The target is a Type-4 uracil-DNA glycosylase from Planctomycetota, and the binder is a nanobody, with both chains numbered sequentially as shown.

Target sequence: MVETDRLLGVPEVPNARVGSVAAGDVSETPLVESKPTPSASDSSAPRPSAPQVILSPAIDPGPLGEDVVTRLQKIEALHAEQCEHCTASTTHQSVVFGDGDPHATVMFVGEAPGAEEDRVGRPFVGRAGELLDRMIDSVGLSRDGVYIGNIVKVRPPENRTPRPDECEACGPWLLAQVAAIRPRVVVALGATPAKYLLQTSTGITRLRGCRADIRIGSFQVPVVPTFHPAYVLRQYTPEVRRAVWEDLKQAVGIAGGI

Starting nanobody sequence: EVQLVESGGGLVQPGGSLRLSCAASGFTISSYYMAWFRQAPGKEREFVAESSTSGSAIYGASVVGRFTMSRDDSKNTVYLQMNSLRAEDTAVYYCAANLPGFGFSDYEYWGQGTLVTVSS

Predicted complex (target, then binder):
Amino acid sequence: MVETDRLLGVPEVPNARVGSVAAGDVSETPLVESKPTPSASDSSAPRPSAPQVILSPAIDPGPLGEDVVTRLQKIEALHAEQCEHCTASTTHQSVVFGDGDPHATVMFVGEAPGAEEDRVGRPFVGRAGELLDRMIDSVGLSRDGVYIGNIVKVRPPENRTPRPDECEACGPWLLAQVAAIRPRVVVALGATPAKYLLQTSTGITRLRGCRADIRIGSFQVPVVPTFHPAYVLRQYTPEVRRAVWEDLKQAVGIAGGI
Amino acid sequence: EVQLVESGGGLVQPGGSLRLSCAASGFTISSYYMAWFRQAPGKEREFVAESSTSGSAIYGASVVGRFTMSRDDSKNTVYLQMNSLRAEDTAVYYCAANLPGFGFSDYEYWGQGTLVTVSS
């Protein structure tokens, strides 16, 4: 009974927090540049970059239609038929494909649907979703002016964090959406989407504040990792709110061509 | 001069209910995120609830399901309905305001607080 608040988890952070384990075990390892040369040339050069992350979408969106709305509709239909994870899942109520502006310049990518999203069929409509709206507003954007999706499109059993194999199965469909929408920036909300998009084991506390480019087929897009909204709700301190705001300002700057 | 004035605090038994009000003057709350925070003796300030400009609200994990925030823009006032009160809800409750689009980290206006004591 009294456990409800503690069971409605947020991604855990590395410090000693008492909390539920609902979304994301946050593993704190070095950033995406973790495997370039180990040489120390930190003073005069940009941070040594890892080899560019190259990802394959489940399907090339170009041949699917002449406009983005048609492309997204066809990706959704093909995902419903062909996604190895989502077609095998039996515990969800809805497939949560994503929604928002198909012409968005800023796209937000989360982990997976929770209970409210599963019931409603839309991403980020629970408490974390209300906080995401707050975060979007803080930088002068609106929910219907962005696009929102998740790496995994069905609710995992008991709200557990998606396993890497589930992300590998479902994620290529999210990549097809990114390649269809062609946003100017992707904001990765929390460890799961950040680790998947950046192909790293580095935790979100160390990844946020950075920018990394990825290539999806022929499409290149910067990724800005930040905290998941559920974590921000759980740690509603000035420091956490400021960190998220700075990450989102960076994303908006990229989207505006700055 | 901008002011946020909380009222409605007091002594209440465990399991009881209390309704707090926060009246704003010097600005119009319709354009602001309005929030409640609380601070128990010897503890850090804790997030309680926040209402968007459209009236939807988010809640801290320790109060969700028990507290309901609402706003009445015509009276320039926000409310916190507190039900199923527990001893750990004993705190000074503060009202705060933040303008969307101009940050997320800090609240521009704060009230003086109202004391809620939950005790048998």
């Amino acid at each position: 009974m009294v456990e409800t608040d503690r069971l409605l988890g947020v991604p855990e952070v590395p410090n000693a927090r008492v909390g539920s384990v609902a979304a994301g075990d946050v593993s704190e390892t070095p950033l995406v540049e973790s495997k370039p040369t180990p040489s120390a040339s930190d003073s005069s050069a940009p941070r040594p970059s890892a080899p560019q992350v190259i990802l394959s979408p489940a399907i090339d969106p170009g041949p699917l239609g002449e406009d983005v709305v048609t492309r997204l509709q066809k990706i959704e239909a093909l995902h419903a038929e062909q996604c190895e994870h989502c077609t095998a899942s039996t515990t969800h109520q809805s497939v949560v494909f994503g929604d928002g502006d198909p012409h968005a310049t800023v796209m937000f990518v989360g982990e997976a649907p929770g209970a409210e999203e599963d019931r409603v069929g839309r991403p980020f409509v629970g408490r974390a979703g209300e906080l995401l709206d707050r975060m979007i507003d803080s930088v002068g954007l609106s929910r219907d002016g962005v696009y929102i999706g998740n790496i995994v499109k069905v609710r995992p059993p008991e709200n557990r964090t998606p396993r890497p194999d589930e992300c590998e199965a479902c994620g290529p469909w999210l990549l097809a959406q990114v390649a269809a929408i062609r946003p100017r920036v992707v904001v990765a909300l929390g460890a799961t989407p950040a680790k998947y998009l950046l192909q790293t084991s580095t935790g979100i506390t160390r990844l946020r504040g950075c920018r990394a480019d990825i290539r999806i087929g022929s499409f290149q897009v910067p990724v800005v990792p930040t905290f998941h909204p559920a974590y921000v709700l759980r740690q509603y301190t000035p420091e956490v709110r400021r960190a998220v705001w700075e990450d989102l300002k960076q994303a908006v700057g990229i989207a505006g061509g700055i | 001069e901008v002011q946020l004035v909380e009222s409605g605090g007091g002594l209440v038994q465990p399991g009881g209910s209390l309704r707090l009000s926060c009246a704003a003057s010097g600005f119009t709350i319709s354009s602001y995120y309005m929030a409640w925070f609380r601070q128990a003796p010897g503890k850090e300030r804790e997030f309680v609830a926040e209402s968007s400009t459209s009236g939807s609200a988010i809640y801290g994990a320790s109060v969700v399901g028990r507290f309901t925030m609402s706003r009445d823009d015509s009276k320039n006032t926000v409310y916190l309905q507190m039900n199923s009160l527990r001893a750990e809800d004993t705190a000074v409750y503060y009202c705060a305001a933040n303008l969307p689009g101009f940050g997320f980290s800090d609240y521009e206006y704060w009230g003086q607080g109202t004391l809620v004591t939950v005790s048998s």

All structures and outcomes here are computed, not measured: each edit's effect is read by comparing the interface scores that a structure prediction model gives to the designs.

## Candidate 1: Y107G

Y107 lies in CDR3 of the binder, where its ring makes only slight contact with the target's R134, Y236 and R241. The edit removes the whole side chain and leaves glycine.

The candidate ranks far worse, and the parent sequence stands. The model no longer places the complex with confidence, so there are no new contacts to read. The small contacts of Y107 do not account for so large a drop; perhaps the aromatic ring also matters to the loop itself.

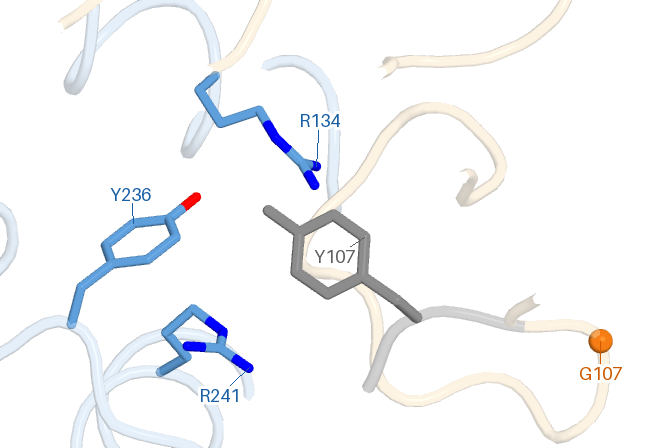
Close-up of Y107G laid onto the parent pose, with the old side chain gray, the new one orange and target residues R134, Y236 and R241 blue. Throughout, dashed lines are the polar contacts of just the one model drawn; the description keeps to bonds found in a majority of the models.

## Candidate 2: G101P

G101, also in CDR3, has no side chain to offer. It meets the target through a hydrogen bond between its own backbone and that of D137. The edit puts proline here.

This candidate ranks worse, and G101 is kept. The predicted pose loses its confidence, and the pairing with D137 can no longer be relied on. A likely reason is that proline brings a rigid ring to a place where glycine has none.

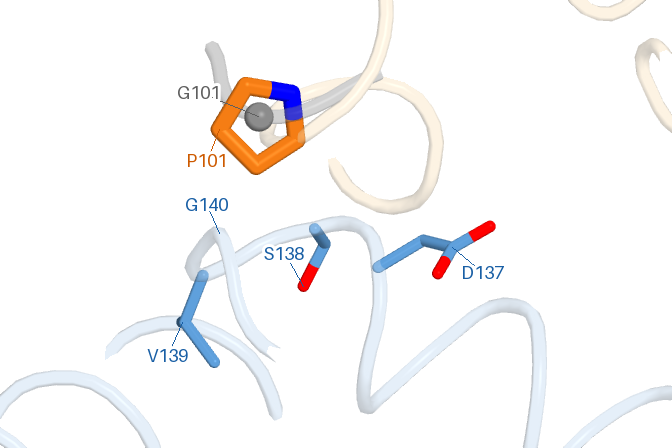
Close-up of G101P laid onto the parent pose, with target residues D137, S138, V139 and G140.

## Candidate 3: F104Y

F104 is the CDR3 residue with the widest reach. Its ring packs against the target's R134, M135, S138, V232, Y236, R241, V244 and W245, while its backbone hydrogen-bonds to R241. Tyrosine keeps the ring and adds a hydroxyl.

The edit ranks far worse and is dropped. No trustworthy placement remains, so the contacts cannot say why. One possibility is that the added polar group is poorly tolerated among the nonpolar side chains around the ring.

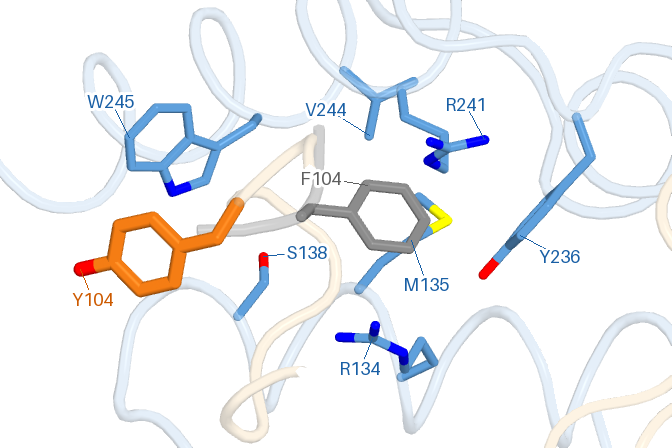
Close-up of F104Y laid onto the parent pose, with target residues R134, M135, S138, Y236, R241, V244 and W245.

## Candidate 4: E50W and F104L

Two edits come together. E50, in CDR2, packs on the target's R134 and forms a salt bridge with it; tryptophan would replace that charge with a large aromatic. F104, with the broad contacts just described, becomes leucine, which is nonpolar but smaller and not aromatic.

The pair ranks far worse, leaving the parent sequence unchanged, and again the model settles on no reliable pose. Losing the negative charge opposite R134 and losing the ring at 104 are both plausible causes, but this candidate cannot separate them.

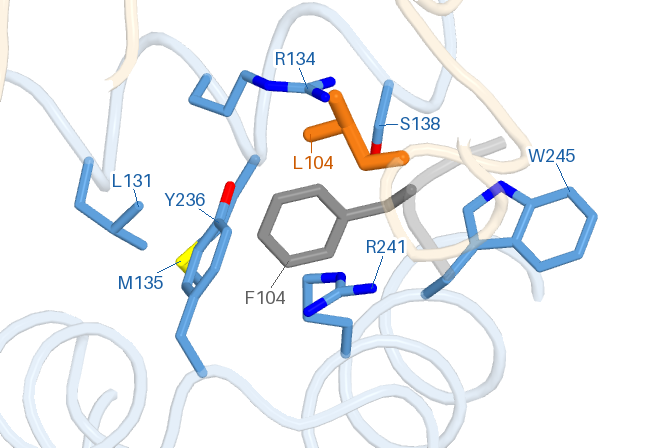
Close-up of F104L laid onto the parent pose, with target residues L131, R134, M135, S138, Y236, R241 and W245.

## Candidate 5: F104E and Y107H

Here F104 gives way to a negatively charged glutamate, and Y107, with its slight contacts to R134, Y236 and R241, becomes histidine. Two target arginines lie near position 104, but so do M135, V232, V244 and W245.

The double edit ranks far worse and is not carried forward. The complex is not confidently placed. A charge probably suits the nonpolar part of this surface badly, even with arginines nearby, though the share owed to Y107H is unknown.

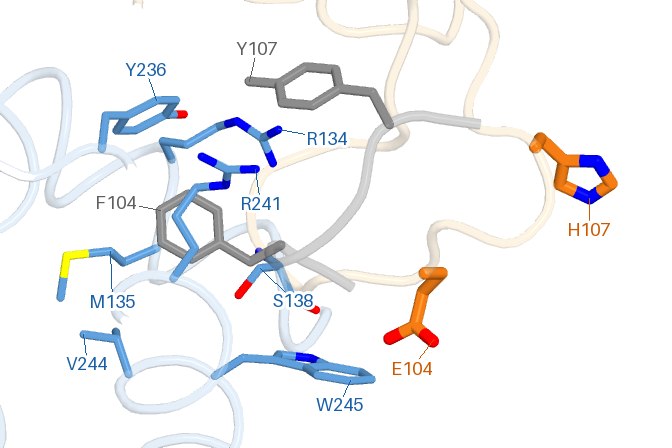
Close-up of F104E and Y107H laid onto the parent pose, with target residues R134, M135, S138, Y236, R241, V244 and W245.

## Candidate 6: N98Y

N98 sits at the start of CDR3 and hydrogen-bonds to the target's R134. The edit exchanges this small polar side chain for a much larger aromatic one.

The result ranks far worse, so N98 stays. With no dependable pose, the fate of the bond to R134 is unclear; the likeliest difficulty is the size of tyrosine at a position that holds a compact residue.

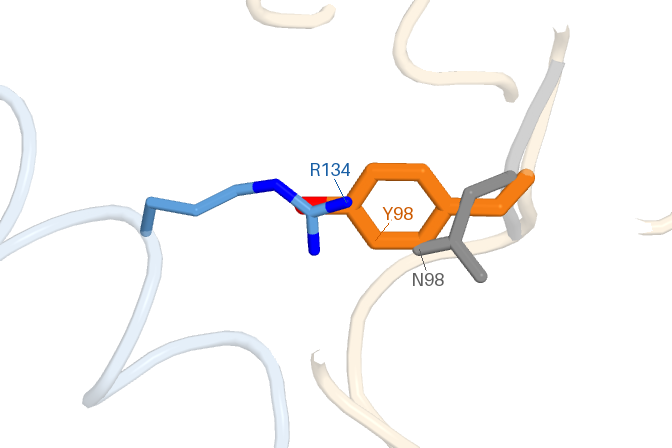
Close-up of N98Y laid onto the parent pose, with target residue R134.

## Candidate 7: G103N and S105Y

These edits flank F104. G103 makes only slight contact with the target's R134, S138 and W245. S105 packs on R242 and hydrogen-bonds to R241 through its backbone. Asparagine gives position 103 a side chain, and tyrosine gives position 105 a large ring.

The pair ranks better, and both edits pass into the parent sequence. N103 now packs on W245. Y105 keeps the backbone bond to R241 and packs on R241, R242 and W245. The gain probably reflects this added contact surface, but the two edits are never tested apart.

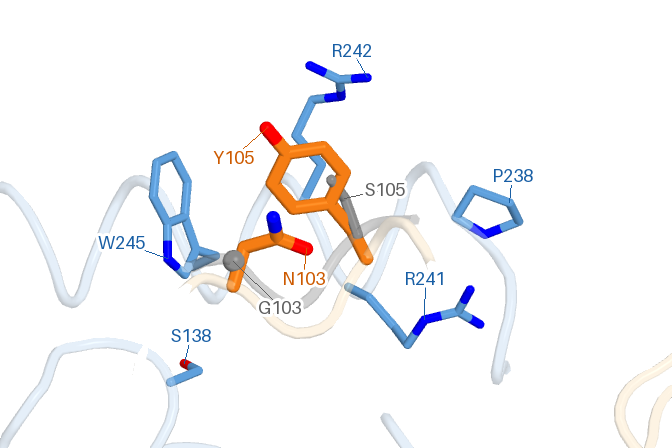
Close-up of S105Y and G103N, with target residues S138, P238, R241, R242 and W245.

## Candidate 8: F104W

In the updated parent sequence, F104 packs on the target's R134, M135, S138, R241, V244 and W245 and keeps its backbone bond to R241. Tryptophan is larger, still aromatic, and carries one polar N–H.

The edit ranks better and is carried forward. The pose shifts, and W104 reaches L131, V232 and Y236 as well, with a hydrogen bond to Y236. Elsewhere in the binder, F37 packs on Y236, and E50 and Y107 hydrogen-bond to it. The larger aromatic surface is the likely source of the gain.

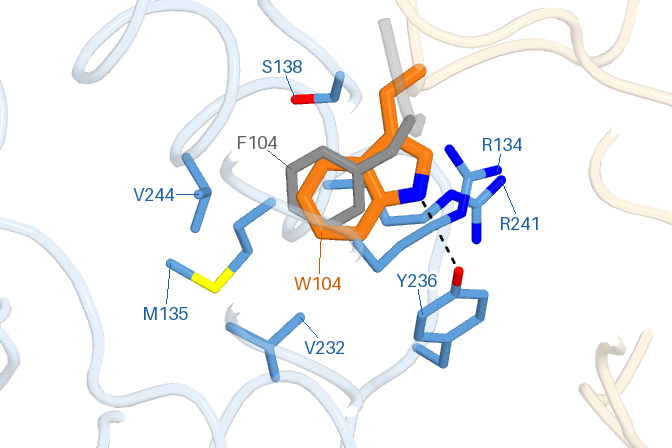
Close-up of F104W, with the old binder laid onto the new pose and target residues R134, M135, S138, V232, Y236, R241 and V244.

## Candidate 9: W104I

The edit replaces W104, now packed against nine target residues and hydrogen-bonded to Y236, with isoleucine, a smaller, branched and purely nonpolar side chain.

It ranks far worse, and W104 remains. I104 packs only on R134, S138 and R241, though its backbone still bonds to R241. The pose moves, and the hydrogen bonds from E50 to Y236 and from N98 to R134 disappear. Isoleucine is probably too small to cover the surface that tryptophan covers.

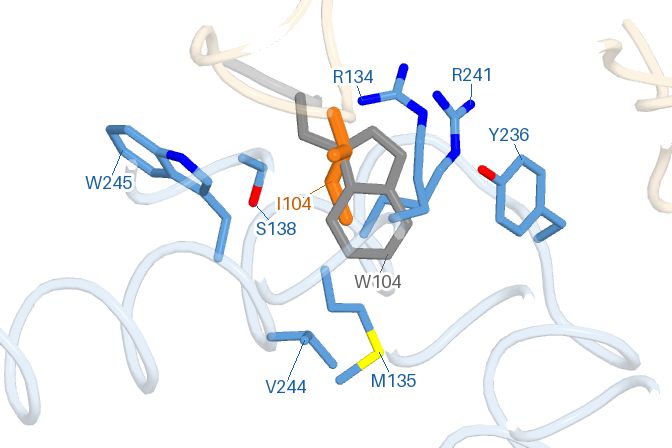
Close-up of W104I, with target residues R134, M135, S138, Y236, R241, V244 and W245.

## Candidate 10: W104L

Leucine is tried at the same position, again giving up the aromatic ring and the hydrogen bond to Y236 for a smaller nonpolar side chain.

This one ranks worse, and the parent sequence holds. L104 keeps its packing on R134, M135, S138, R241, V244 and W245, but the contacts that F37, E50 and Y107 made with Y236 are all lost. The likely reason is again lost size and aromatic surface.

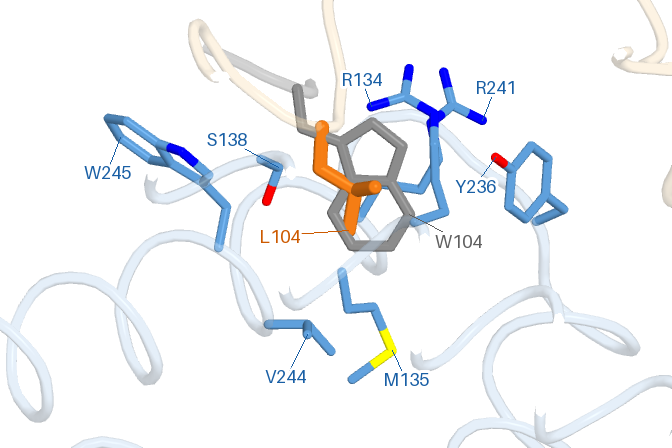
Close-up of W104L, with target residues R134, M135, S138, Y236, R241, V244 and W245.

## Candidate 11: Y33A and D106S

Y33, in CDR1, packs on the target's R134 and D137 and hydrogen-bonds to D137; alanine removes nearly all of that side chain. D106, in CDR3, has no steady target contact in the present parent sequence, and serine removes its charge.

The pair ranks far worse and goes no further. A33 has only a trace of contact with R134, and S106 has no steady contact at all. The pose shifts, and N98 and G101 lose their bonds to R134 and D137. The missing tyrosine looks the likelier cause, though no single edit confirms it.

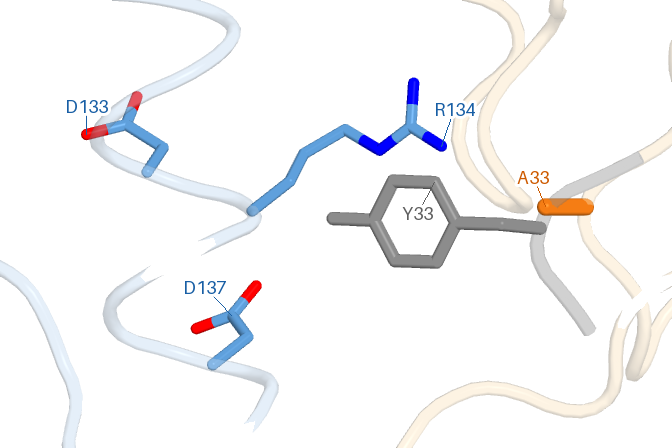
Close-up of Y33A, with target residues D133, R134 and D137.

## Candidate 12: G101T

G101 still pairs backbone to backbone with the target's D137. Threonine adds a small, branched, polar side chain.

The edit ranks lower than the parent sequence, which is retained. T101 makes only faint contact with D137, S138 and G140, without the backbone pairing. P100 gains a backbone bond to R134, while N98 loses its bond to R134 and Y107 its bond to Y236. Even a modest side chain seems to be too much here.

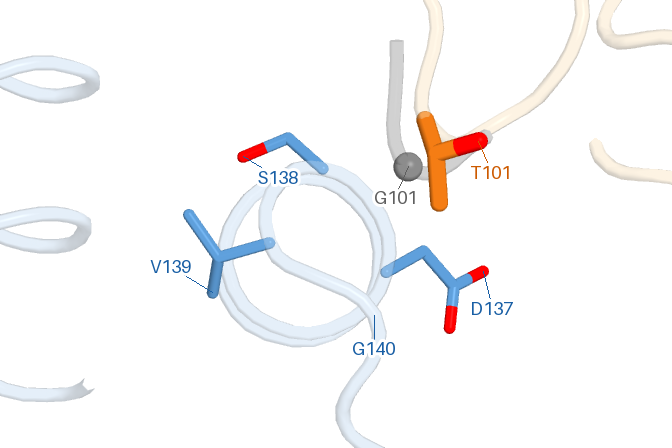
Close-up of G101T, with target residues D137, S138, V139 and G140.

## Candidate 13: E50W and W104Y

E50 holds its salt bridge with the target's R134 and also hydrogen-bonds to Y236; the edit makes it tryptophan. At the same time W104, with its wide packing, becomes the smaller tyrosine.

The combination ranks far worse and is set aside. The model gives no confident placement. Lost charge at 50 and lost aromatic surface at 104 could each contribute, and their shares cannot be told apart.

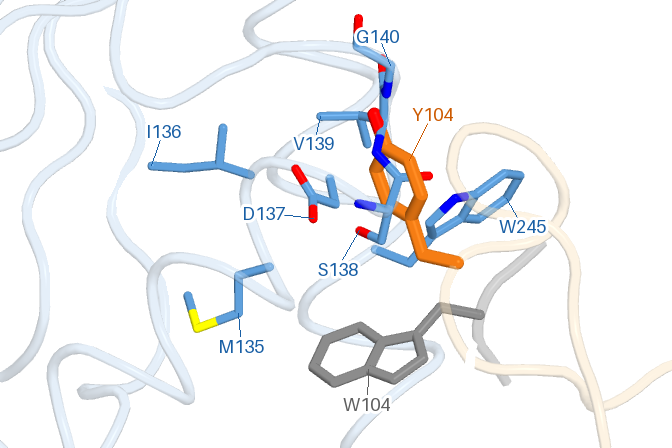
Close-up of W104Y laid onto the parent pose, with target residues M135, I136, D137, S138, V139, G140 and W245.

## Candidate 14: N98Y

This edit returns in the improved parent sequence, where N98 still hydrogen-bonds to the target's R134.

It again ranks far worse, and N98 is kept. This time there is a pose to inspect: Y98 grazes R241 and has no bond to R134. The binder shifts, G101 loses its pairing with D137, and W104 loses both its packing on R134 and its bond to Y236. New contacts from S56, I58 and Y107 do not compensate. The bulk of tyrosine is the probable cause.

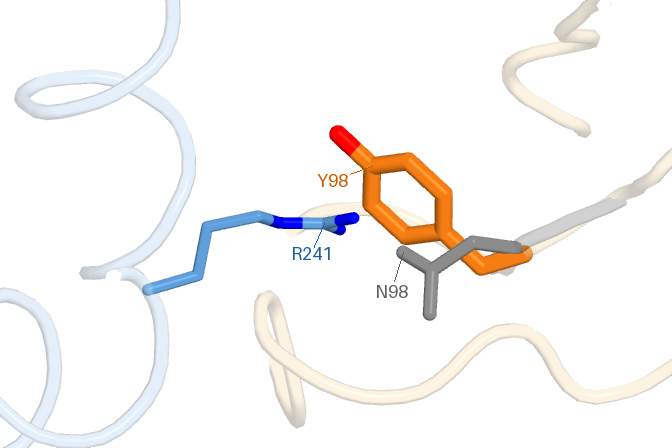
Close-up of N98Y, with the old binder laid onto the new pose and target residue R241.

## Candidate 15: F102G and W104F

F102 makes slight contact with the target's S138 and W245, and glycine removes its ring. W104 goes back to phenylalanine, a smaller aromatic.

The pair ranks far worse, and neither edit is adopted. F104 no longer packs on L131, V232 or Y236, and the contacts of F37 and E50 with Y236 go too, as does the N98 bond to R134. Less aromatic surface at 104 is a likely part of the loss; the part played by F102G is not isolated.

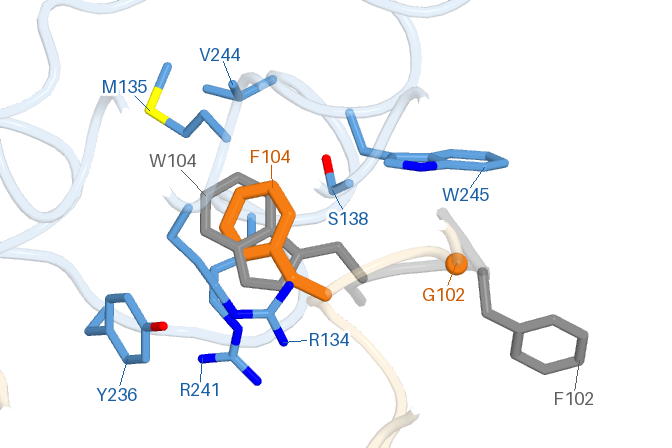
Close-up of W104F and F102G, with target residues R134, M135, S138, Y236, R241, V244 and W245.

## Candidate 16: W104E

The edit replaces the broad aromatic surface of W104 with glutamate, which is smaller and negatively charged.

It ranks far worse, so W104 stays. No confident pose emerges. As with the earlier glutamate at this position, a charge probably cannot stand in for an aromatic ring beside M135, V232, V244 and W245.

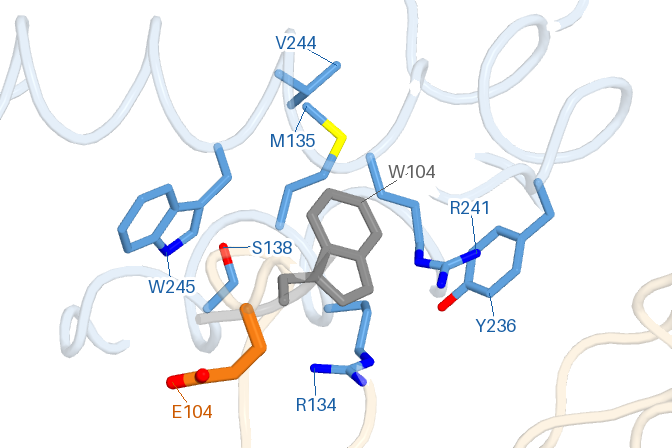
Close-up of W104E laid onto the parent pose, with target residues R134, M135, S138, Y236, R241, V244 and W245.

## The final sequence

The best design overall carries G103N, S105Y and F104W, and it ranks far better than the starting nanobody.

Final nanobody sequence: EVQLVESGGGLVQPGGSLRLSCAASGFTISSYYMAWFRQAPGKEREFVAESSTSGSAIYGASVVGRFTMSRDDSKNTVYLQMNSLRAEDTAVYYCAANLPGFNWYDYEYWGQGTLVTVSS

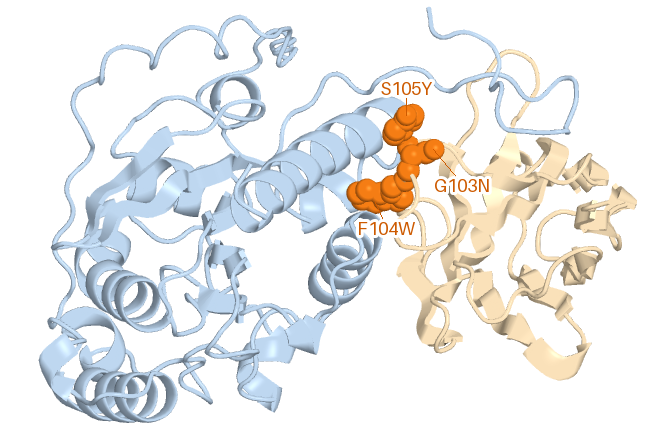
The whole final complex, with the target pale blue, the binder pale orange and the side chains that differ from the start shown as orange spheres.

## What this target wants from a binder

The predictions favor a large aromatic at position 104, set against the target's M135, V232, Y236, V244 and W245. Tryptophan ranks above phenylalanine there, leucine and isoleucine rank below tryptophan, and glutamate and tyrosine fail in every setting tried, though tyrosine's second test also changed E50. On either side, N103 and Y105 appear to help by packing on W245 and, for Y105, on R241 and R242, but only their joint effect is known.

Around R134 and D137 the predictions favor keeping what is there. N98 should stay small and polar, since tyrosine fails twice. G101 should stay glycine, since both proline and threonine rank worse. Y107 should keep its ring rather than become glycine. E50, a negative charge facing R134, and Y33, an aromatic that bonds to D137, also look worth keeping, with more doubt, because they were changed only alongside other residues. What to avoid is a charge at 104, bulk at 98 and any side chain at 101.